Biochemist: A tryptophan stands out in this largely helical site, on a VRR-NUC domain-containing protein from Amycolatopsis alkalitolerans.

The target sequence is: MQVEVRTAAAELGIRCFHPHESRRDMPGWPDLVLFGRGGLIFRELKSTAGRVSRDQQLVGAELARAGADWAVWRPKDWLDGRIHRELNQLARVNKITH

The starting nanobody is: QVQLVETGGGLVQPGGSLKLSCAASGSTSSIYLIGWYRQAPGKQRELVATMSKSGMTYSEDSVKGRFTISRDNAKNTVYLQMNSLKPEDTAVYYCNALTLRGRGGDYWGQGTQVTVSS

What holds them together?

Structural biologist: The structures and binding effects are all computed, not measured, and may be mistaken. Numbering runs sequentially along each chain, without an antibody scheme. That tryptophan is the target's Trp78. Beside it, the nanobody's CDR1 and CDR2 cover the target's Leu79, while CDR3 reaches the target's Ala8, Leu12, His84 and Asn88. This design is our first incumbent, the one each variant must beat.

Biochemist: Would Asn96→Asp/Leu100→Phe tighten or loosen the grip on the target?

Structural biologist: Loosen it, by prediction. In CDR3, Asn96 grazes the target's Arg85, and Leu100 rests against its Ala8, Leu12 and His84. The variant adds a charge and a rigid ring, but has no reliable placement, so I can't blame either.

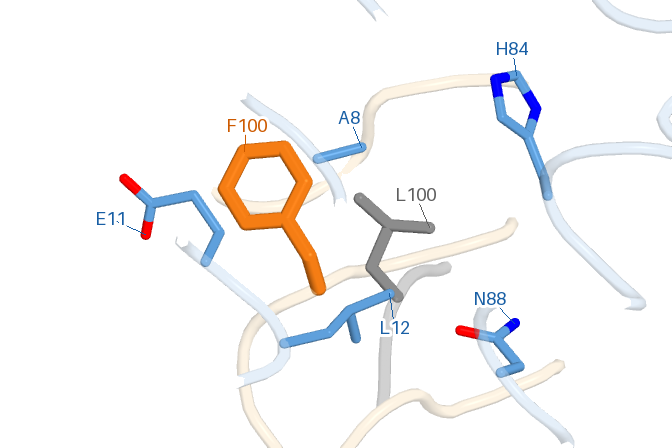
Leu100→Phe is shown near the target's Ala8, Leu12 and His84, with the old side chain gray, the new one orange and target residues blue. In every panel, a dashed line is a polar contact in that particular model; the text goes by what most predictions agree on, which may be fewer bonds.

Biochemist: If Tyr32→Leu/Ser54→Tyr were adopted, would it be worth keeping?

Structural biologist: No, predicted binding declines. Tyr32 in CDR1 hydrogen-bonds to the target's Glu11 and leans on its His84; Ser54 in CDR2 skims its Glu4. Leucine cannot make that bond and tyrosine needs more room than serine, but the new pose is too uncertain to show what matters.

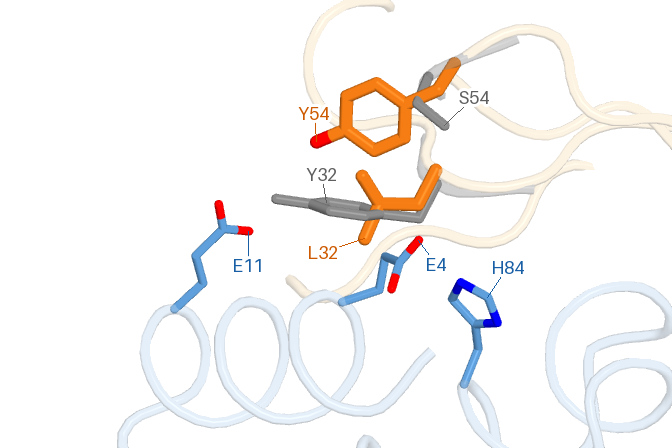
Tyr32→Leu/Ser54→Tyr is shown with the target's Glu4, Glu11 and His84.

Biochemist: Would ordering Leu33→Met give me a better binder?

Structural biologist: No, a worse one is expected. Leu33 in CDR1 sits against the target's Leu79, Asp80 and His84. A longer, more flexible side chain may fit poorly there, though no dependable pose emerges.

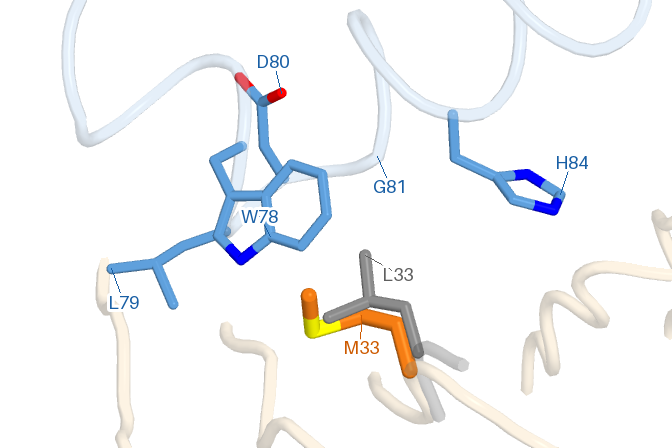
Leu33→Met is shown with the target's Leu79, Asp80 and His84.

Biochemist: Characterise the binding outcome of Tyr58→Glu.

Structural biologist: Impaired binding, as modelled. Tyr58 in CDR2 lies on the target's Lys76 and Leu79. Glutamate could pair with the lysine in principle, but offers the leucine little nonpolar surface. That is inference, since the complex is poorly defined.

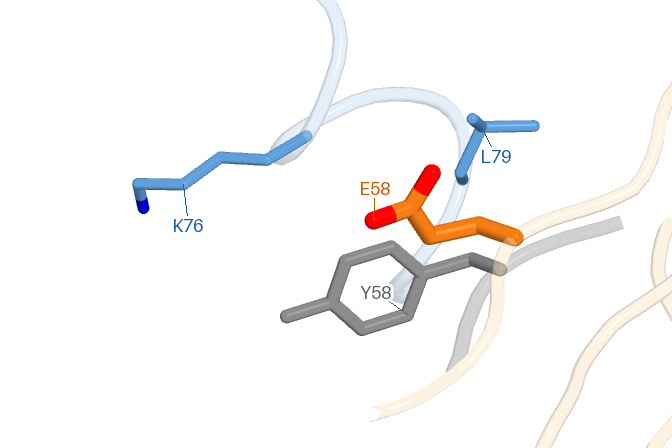
Tyr58→Glu is shown with the target's Lys76 and Leu79.

Biochemist: Say whether Leu33→Val/Tyr58→Leu/Gly102→Thr raises binding.

Structural biologist: It does in the prediction, and this becomes the incumbent. Val33 meets the target's Trp78 and Leu79, leaving its Asp80 and His84. Leu58 keeps the tyrosine's partners, and Thr102 in CDR3 stays peripheral. The nanobody's Tyr32 also gains the target's Trp78, its hydrogen bond moving from Glu11 to His84. Smaller hydrophobic side chains may seat better here, but no mutation is isolated.

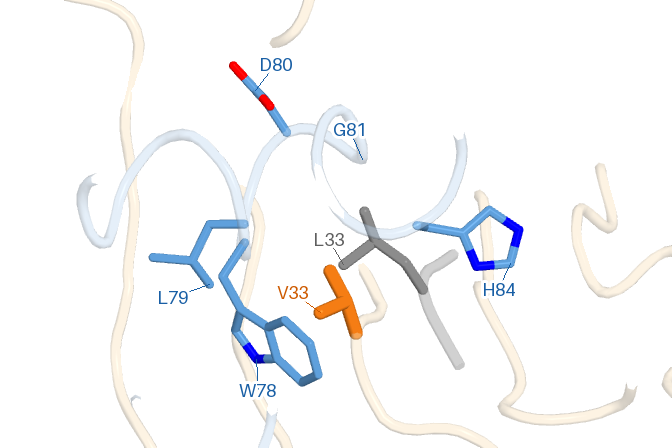
Leu33→Val is shown with the target's Trp78, Leu79, Asp80 and His84.

Biochemist: Would Thr99→Ile/Leu100→Thr/Thr102→Arg tighten or loosen the grip?

Structural biologist: The model says loosen it. CDR3 positions 99 and 102 make only glancing contacts before and after. Leu100 now lies against the target's Ala8 and Glu11, whereas threonine reaches only Ala8. Lost coverage of that helix is one plausible cause.

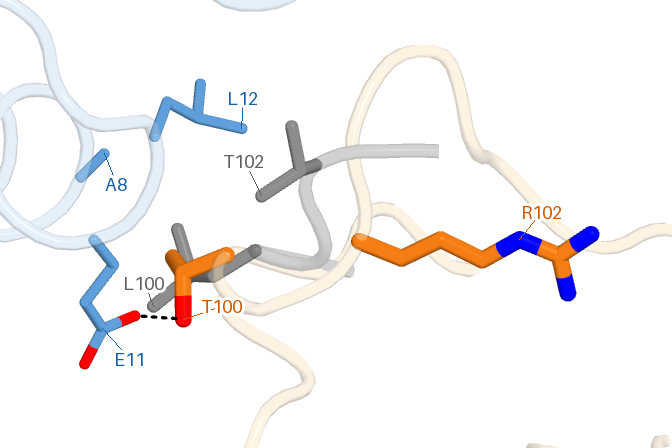
Leu100→Thr and Thr102→Arg are shown with the target's Ala8, Glu11 and Leu12.

Biochemist: If Leu100→Tyr were adopted, would it be worth keeping?

Structural biologist: Yes, predicted binding improves greatly, making this the incumbent. Where leucine touches the target's Ala8 and Glu11, tyrosine spans its Ala8, Leu12, Trp78, His84 and Leu87, and hydrogen-bonds to the His84 backbone. The nanobody's Gly105 gains a backbone bond to that histidine, and its Tyr32 returns to the target's Glu11. The ring seems to fill a hydrophobic pocket between helices while forming a polar anchor. The earlier phenylalanine came with another mutation on a different background, so it doesn't isolate the hydroxyl's role.

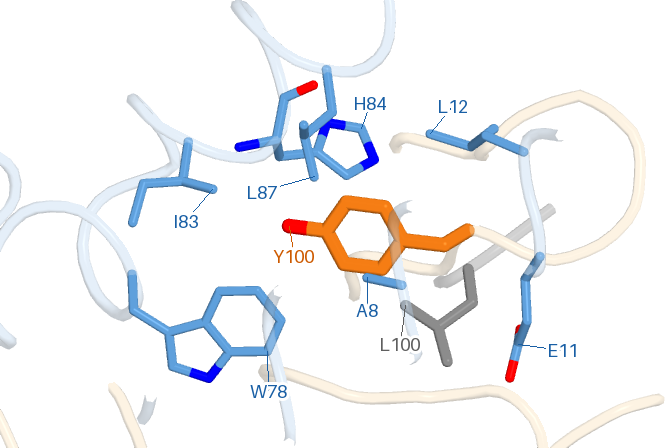
Leu100→Tyr is shown with the target's Ala8, Leu12, Trp78, His84 and Leu87.

Biochemist: Would ordering Ser52→Phe/Thr102→Tyr/Arg103→Asn give me a better binder?

Structural biologist: No, a far worse one by prediction, with no trustworthy pose. Ser52 in CDR2 lies just off the target's Glu4, Trp78 and Leu79, while Thr102 and Arg103 both brush its Leu12. Light contact needn't mean spare room, and the added rings may crowd the interface.

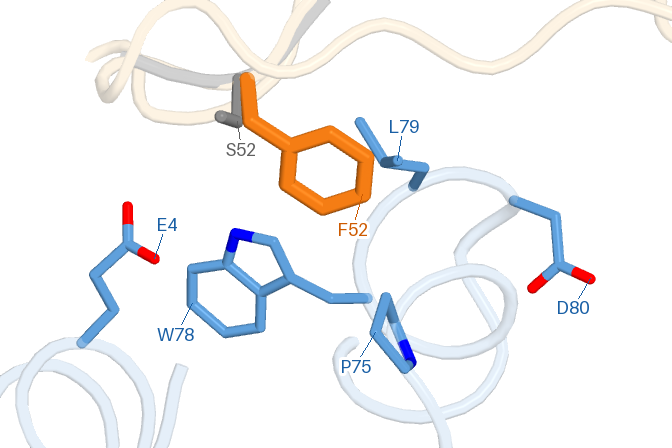
Ser52→Phe is laid onto the incumbent's pose, near the target's Glu4, Trp78 and Leu79.

Biochemist: Characterise the binding outcome of Leu98→Ile/Arg101→Pro.

Structural biologist: Severely impaired binding, as computed. CDR3 position 98 keeps touching the target's His84, but proline loses the backbone hydrogen bond from Arg101 to the target's Glu11. The nanobody's Tyr32 and Thr99 lose hydrogen bonds too. Proline lacks an amide hydrogen and constrains the loop, though isoleucine's different branching could also contribute.

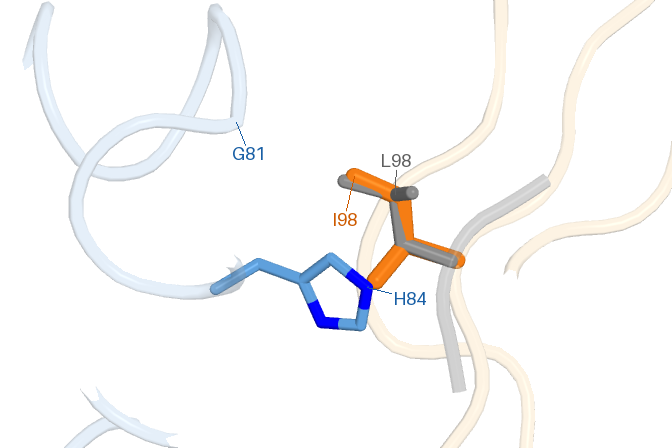
Leu98→Ile is shown with the target's Gly81 and His84.

Biochemist: Say whether Tyr32→Asn raises binding.

Structural biologist: It doesn't; predicted binding is about flat, and the incumbent stays. Tyrosine hydrogen-bonds to the target's Glu11 and rests on its Trp78, while asparagine merely skims Trp78. Those tyrosine contacts apparently add little net benefit.

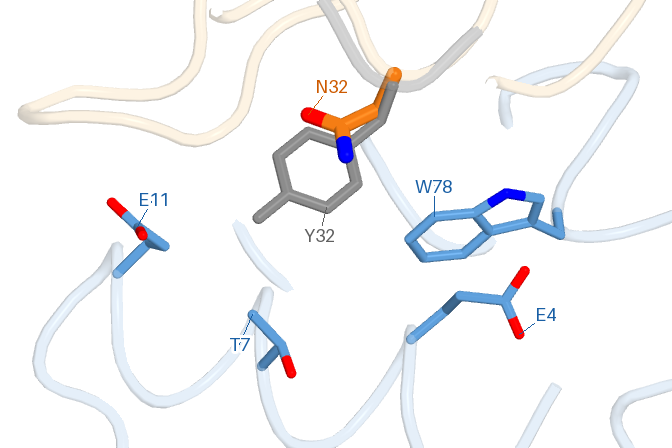
Tyr32→Asn is shown with the target's Glu11 and Trp78.

Biochemist: Would Leu58→Tyr/Tyr100→Ile/Arg103→Gly tighten or loosen the grip?

Structural biologist: Loosen it sharply, the model suggests. Ile100 reaches the target's Ala8, Glu11 and Leu12 but loses Trp78, Leu87 and His84, hydrogen bond included. Position 58 gives up the target's Asp80, and position 103 stays marginal. I suspect the vacated pocket, since it reverses the earlier gain.

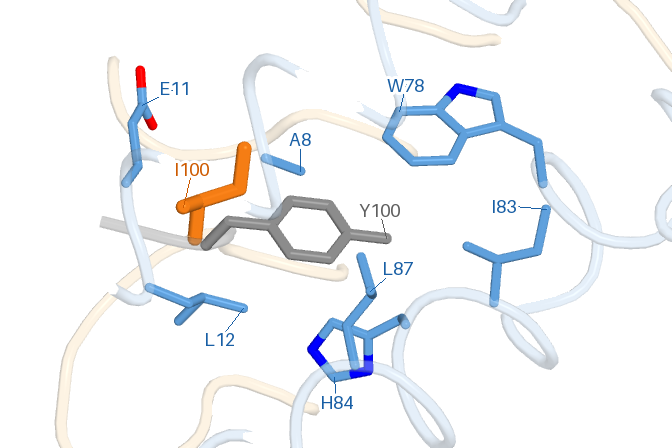
Tyr100→Ile is shown with the target's Ala8, Leu12, Trp78, His84 and Leu87.

Biochemist: If Leu58→Lys were adopted, would it be worth keeping?

Structural biologist: No, predicted binding falls steeply. Lysine touches the same target residues, Lys76, Leu79 and Asp80, although hydrogen bonds shift elsewhere. It may be repelled by that lysine or costly to bury. Glutamate also fared poorly here, which suggests that either charge is unwelcome.

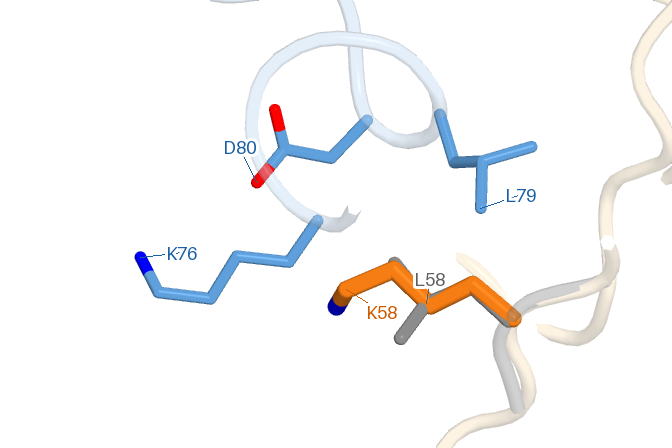
Leu58→Lys is shown with the target's Lys76, Leu79 and Asp80.

Biochemist: Would ordering Val33→Leu/Met56→Arg/Leu58→Tyr give me a better binder?

Structural biologist: No, expect a much worse one, without a settled pose. This restores the larger starting residues at 33 and 58, both beside the target's Leu79. It also puts a charge at CDR2 position 56, where methionine grazes the target's Pro75, Trp78 and Leu79. Bulk or charge could disturb that nonpolar patch.

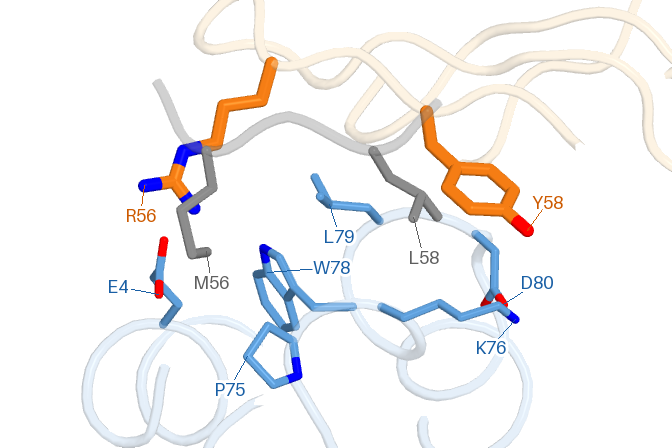
Leu58→Tyr and Met56→Arg are shown with the target's Pro75, Lys76, Trp78 and Leu79.

Biochemist: Characterise the binding outcome of Ser52→Gly/Gly105→Asn.

Structural biologist: Impaired binding, in the prediction. Gly52 retains only a faint contact with the target's Leu79, and Asn105 in CDR3 keeps the backbone bond to its His84. The nanobody's Met56 and Gly104 even gain contacts, so the interface doesn't explain the decline. Moving glycines may change the loops' preferred shapes.

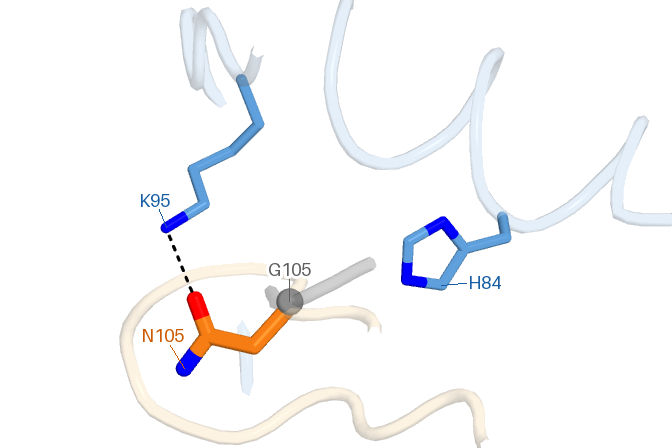
Gly105→Asn is shown with the target's His84 and Lys95.

Biochemist: Say whether Leu98→Asn raises binding.

Structural biologist: It doesn't; it lowers predicted binding greatly. Both side chains lie against the target's His84, so the contact partner is no explanation. Asparagine is similar in size but polar, and burying an amide without good hydrogen-bond partners is probably costly.

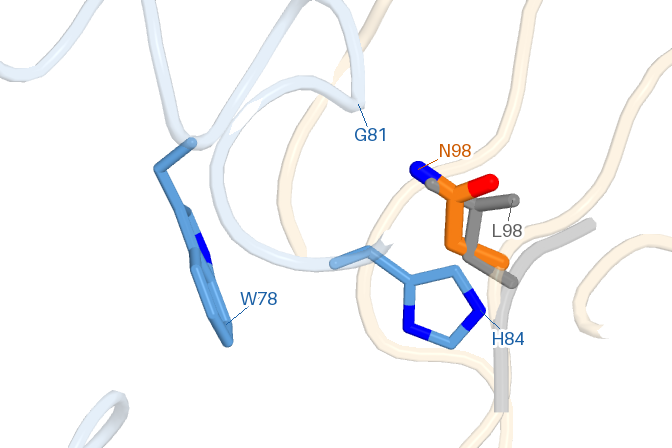
Leu98→Asn is shown with the target's Trp78, Gly81 and His84.

Biochemist: Would Tyr32→Asp/Asp106→Glu tighten or loosen the grip?

Structural biologist: Tighten it, as modelled, so this is the new incumbent. Asp32 keeps the target's Trp78 and lets go of its Glu11. Glu106 in CDR3 only brushes the target's His84 and Ile96. Elsewhere, the nanobody's Met56 settles onto the target's Pro75 and Leu79, and Tyr100 loses the target's Leu12 but adds a hydrogen bond to the Trp78 backbone. The benefit may be indirect, and I can't assign it to either mutation.

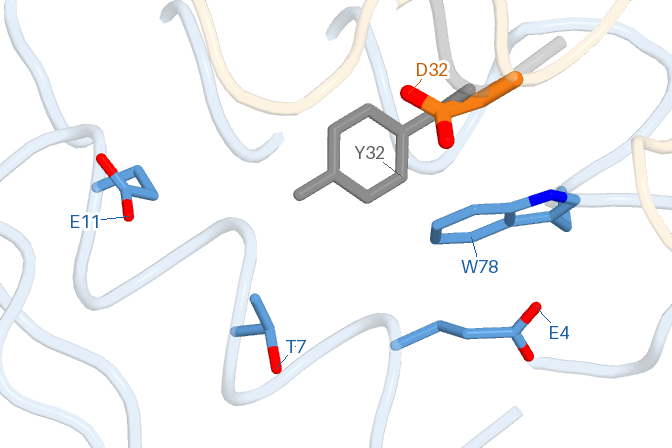
Tyr32→Asp is shown with the target's Glu4, Thr7, Glu11 and Trp78.

Biochemist: If Glu106→Tyr were adopted, would it be worth keeping?

Structural biologist: No, computed binding declines. Tyrosine presses on the target's His84, which glutamate only grazes, but the nanobody's Asp32 loses the target's Trp78. The ring may nudge the binder out of position, or the negative charge may be useful.

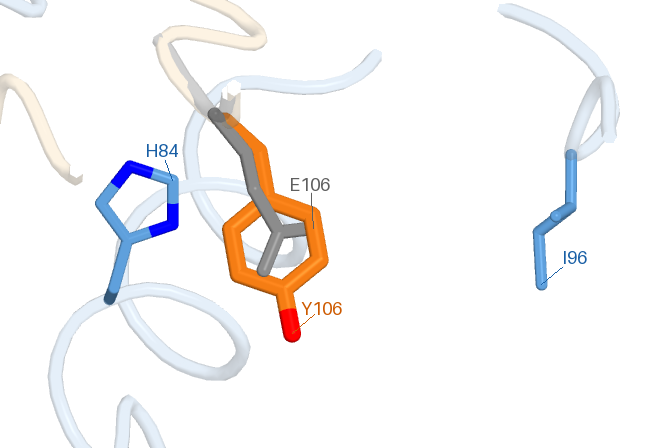
Glu106→Tyr is shown with the target's His84 and Ile96.

Biochemist: Would ordering Val33→Met/Tyr100→Met give me a better binder?

Structural biologist: No, a far worse one is predicted, and its placement is unreliable. Methionine at 100 has no ring to lay against the target's Trp78 and His84, and no hydroxyl for their backbones. At 33 it replaces a compact contact with the target's Trp78 and Leu79, where methionine has already fared poorly alone. Both may hurt.

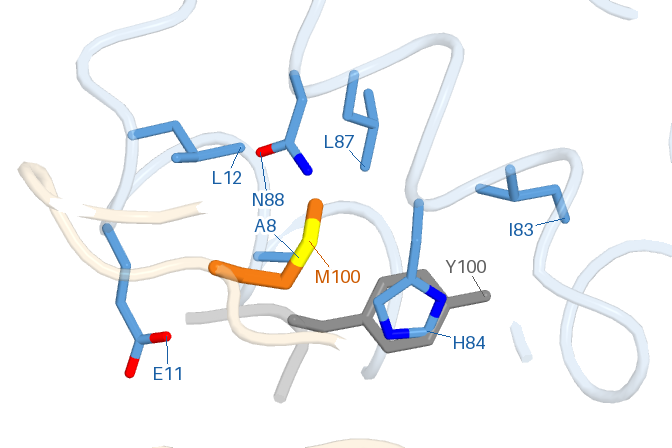
Tyr100→Met is shown with the target's Ala8, Ile83, His84 and Leu87.

Biochemist: Which design comes out best overall?

Structural biologist: The incumbent, carrying Tyr32→Asp/Leu33→Val/Tyr58→Leu/Leu100→Tyr/Gly102→Thr/Asp106→Glu. It is predicted to bind far better than the start, with a confidently modelled interface.

Its sequence is: QVQLVETGGGLVQPGGSLKLSCAASGSTSSIDVIGWYRQAPGKQRELVATMSKSGMTLSEDSVKGRFTISRDNAKNTVYLQMNSLKPEDTAVYYCNALTYRTRGGEYWGQGTQVTVSS

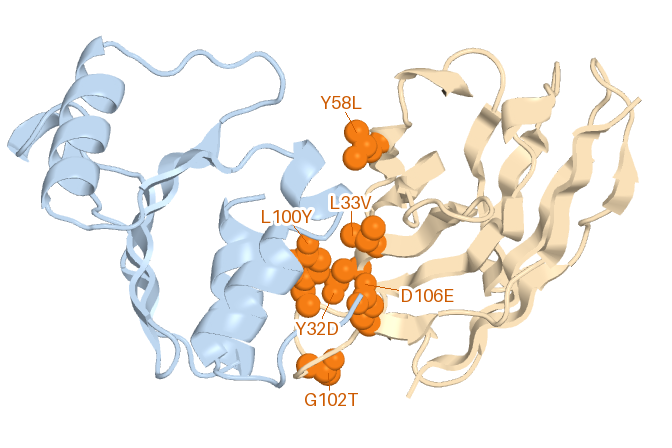
The final complex is shown with the target pale blue, the binder pale orange and side chains that differ from the start as orange spheres.

Biochemist: So what does this target want from a binder?

Structural biologist: The predictions favor tyrosine at binder position 100 above all, nestled among the target's Ala8, Trp78, Ile83, His84 and Leu87 and bonded to the Trp78 and His84 backbones. They favor leucine at 98 against that histidine, and a CDR3 shape that lets Thr99, Gly104 and Gly105 make backbone hydrogen bonds to the target's His84 and Asn88.

Around the target's Leu79, they favor modest nonpolar side chains: Val33, Met56 and Leu58 on the binder. Its Tyr37 and Thr50 add hydrogen bonds to the target's backbone there, though neither is varied. Position 32 can do without a ring, and aspartate there is favored together with glutamate at 106.

They argue against charge at 58, asparagine at 98, methionine at 33 and tyrosine at 106. Less certainly, because these mutations come in combinations, they disfavor non-aromatic residues at 100, proline at 101 and bulk at 52.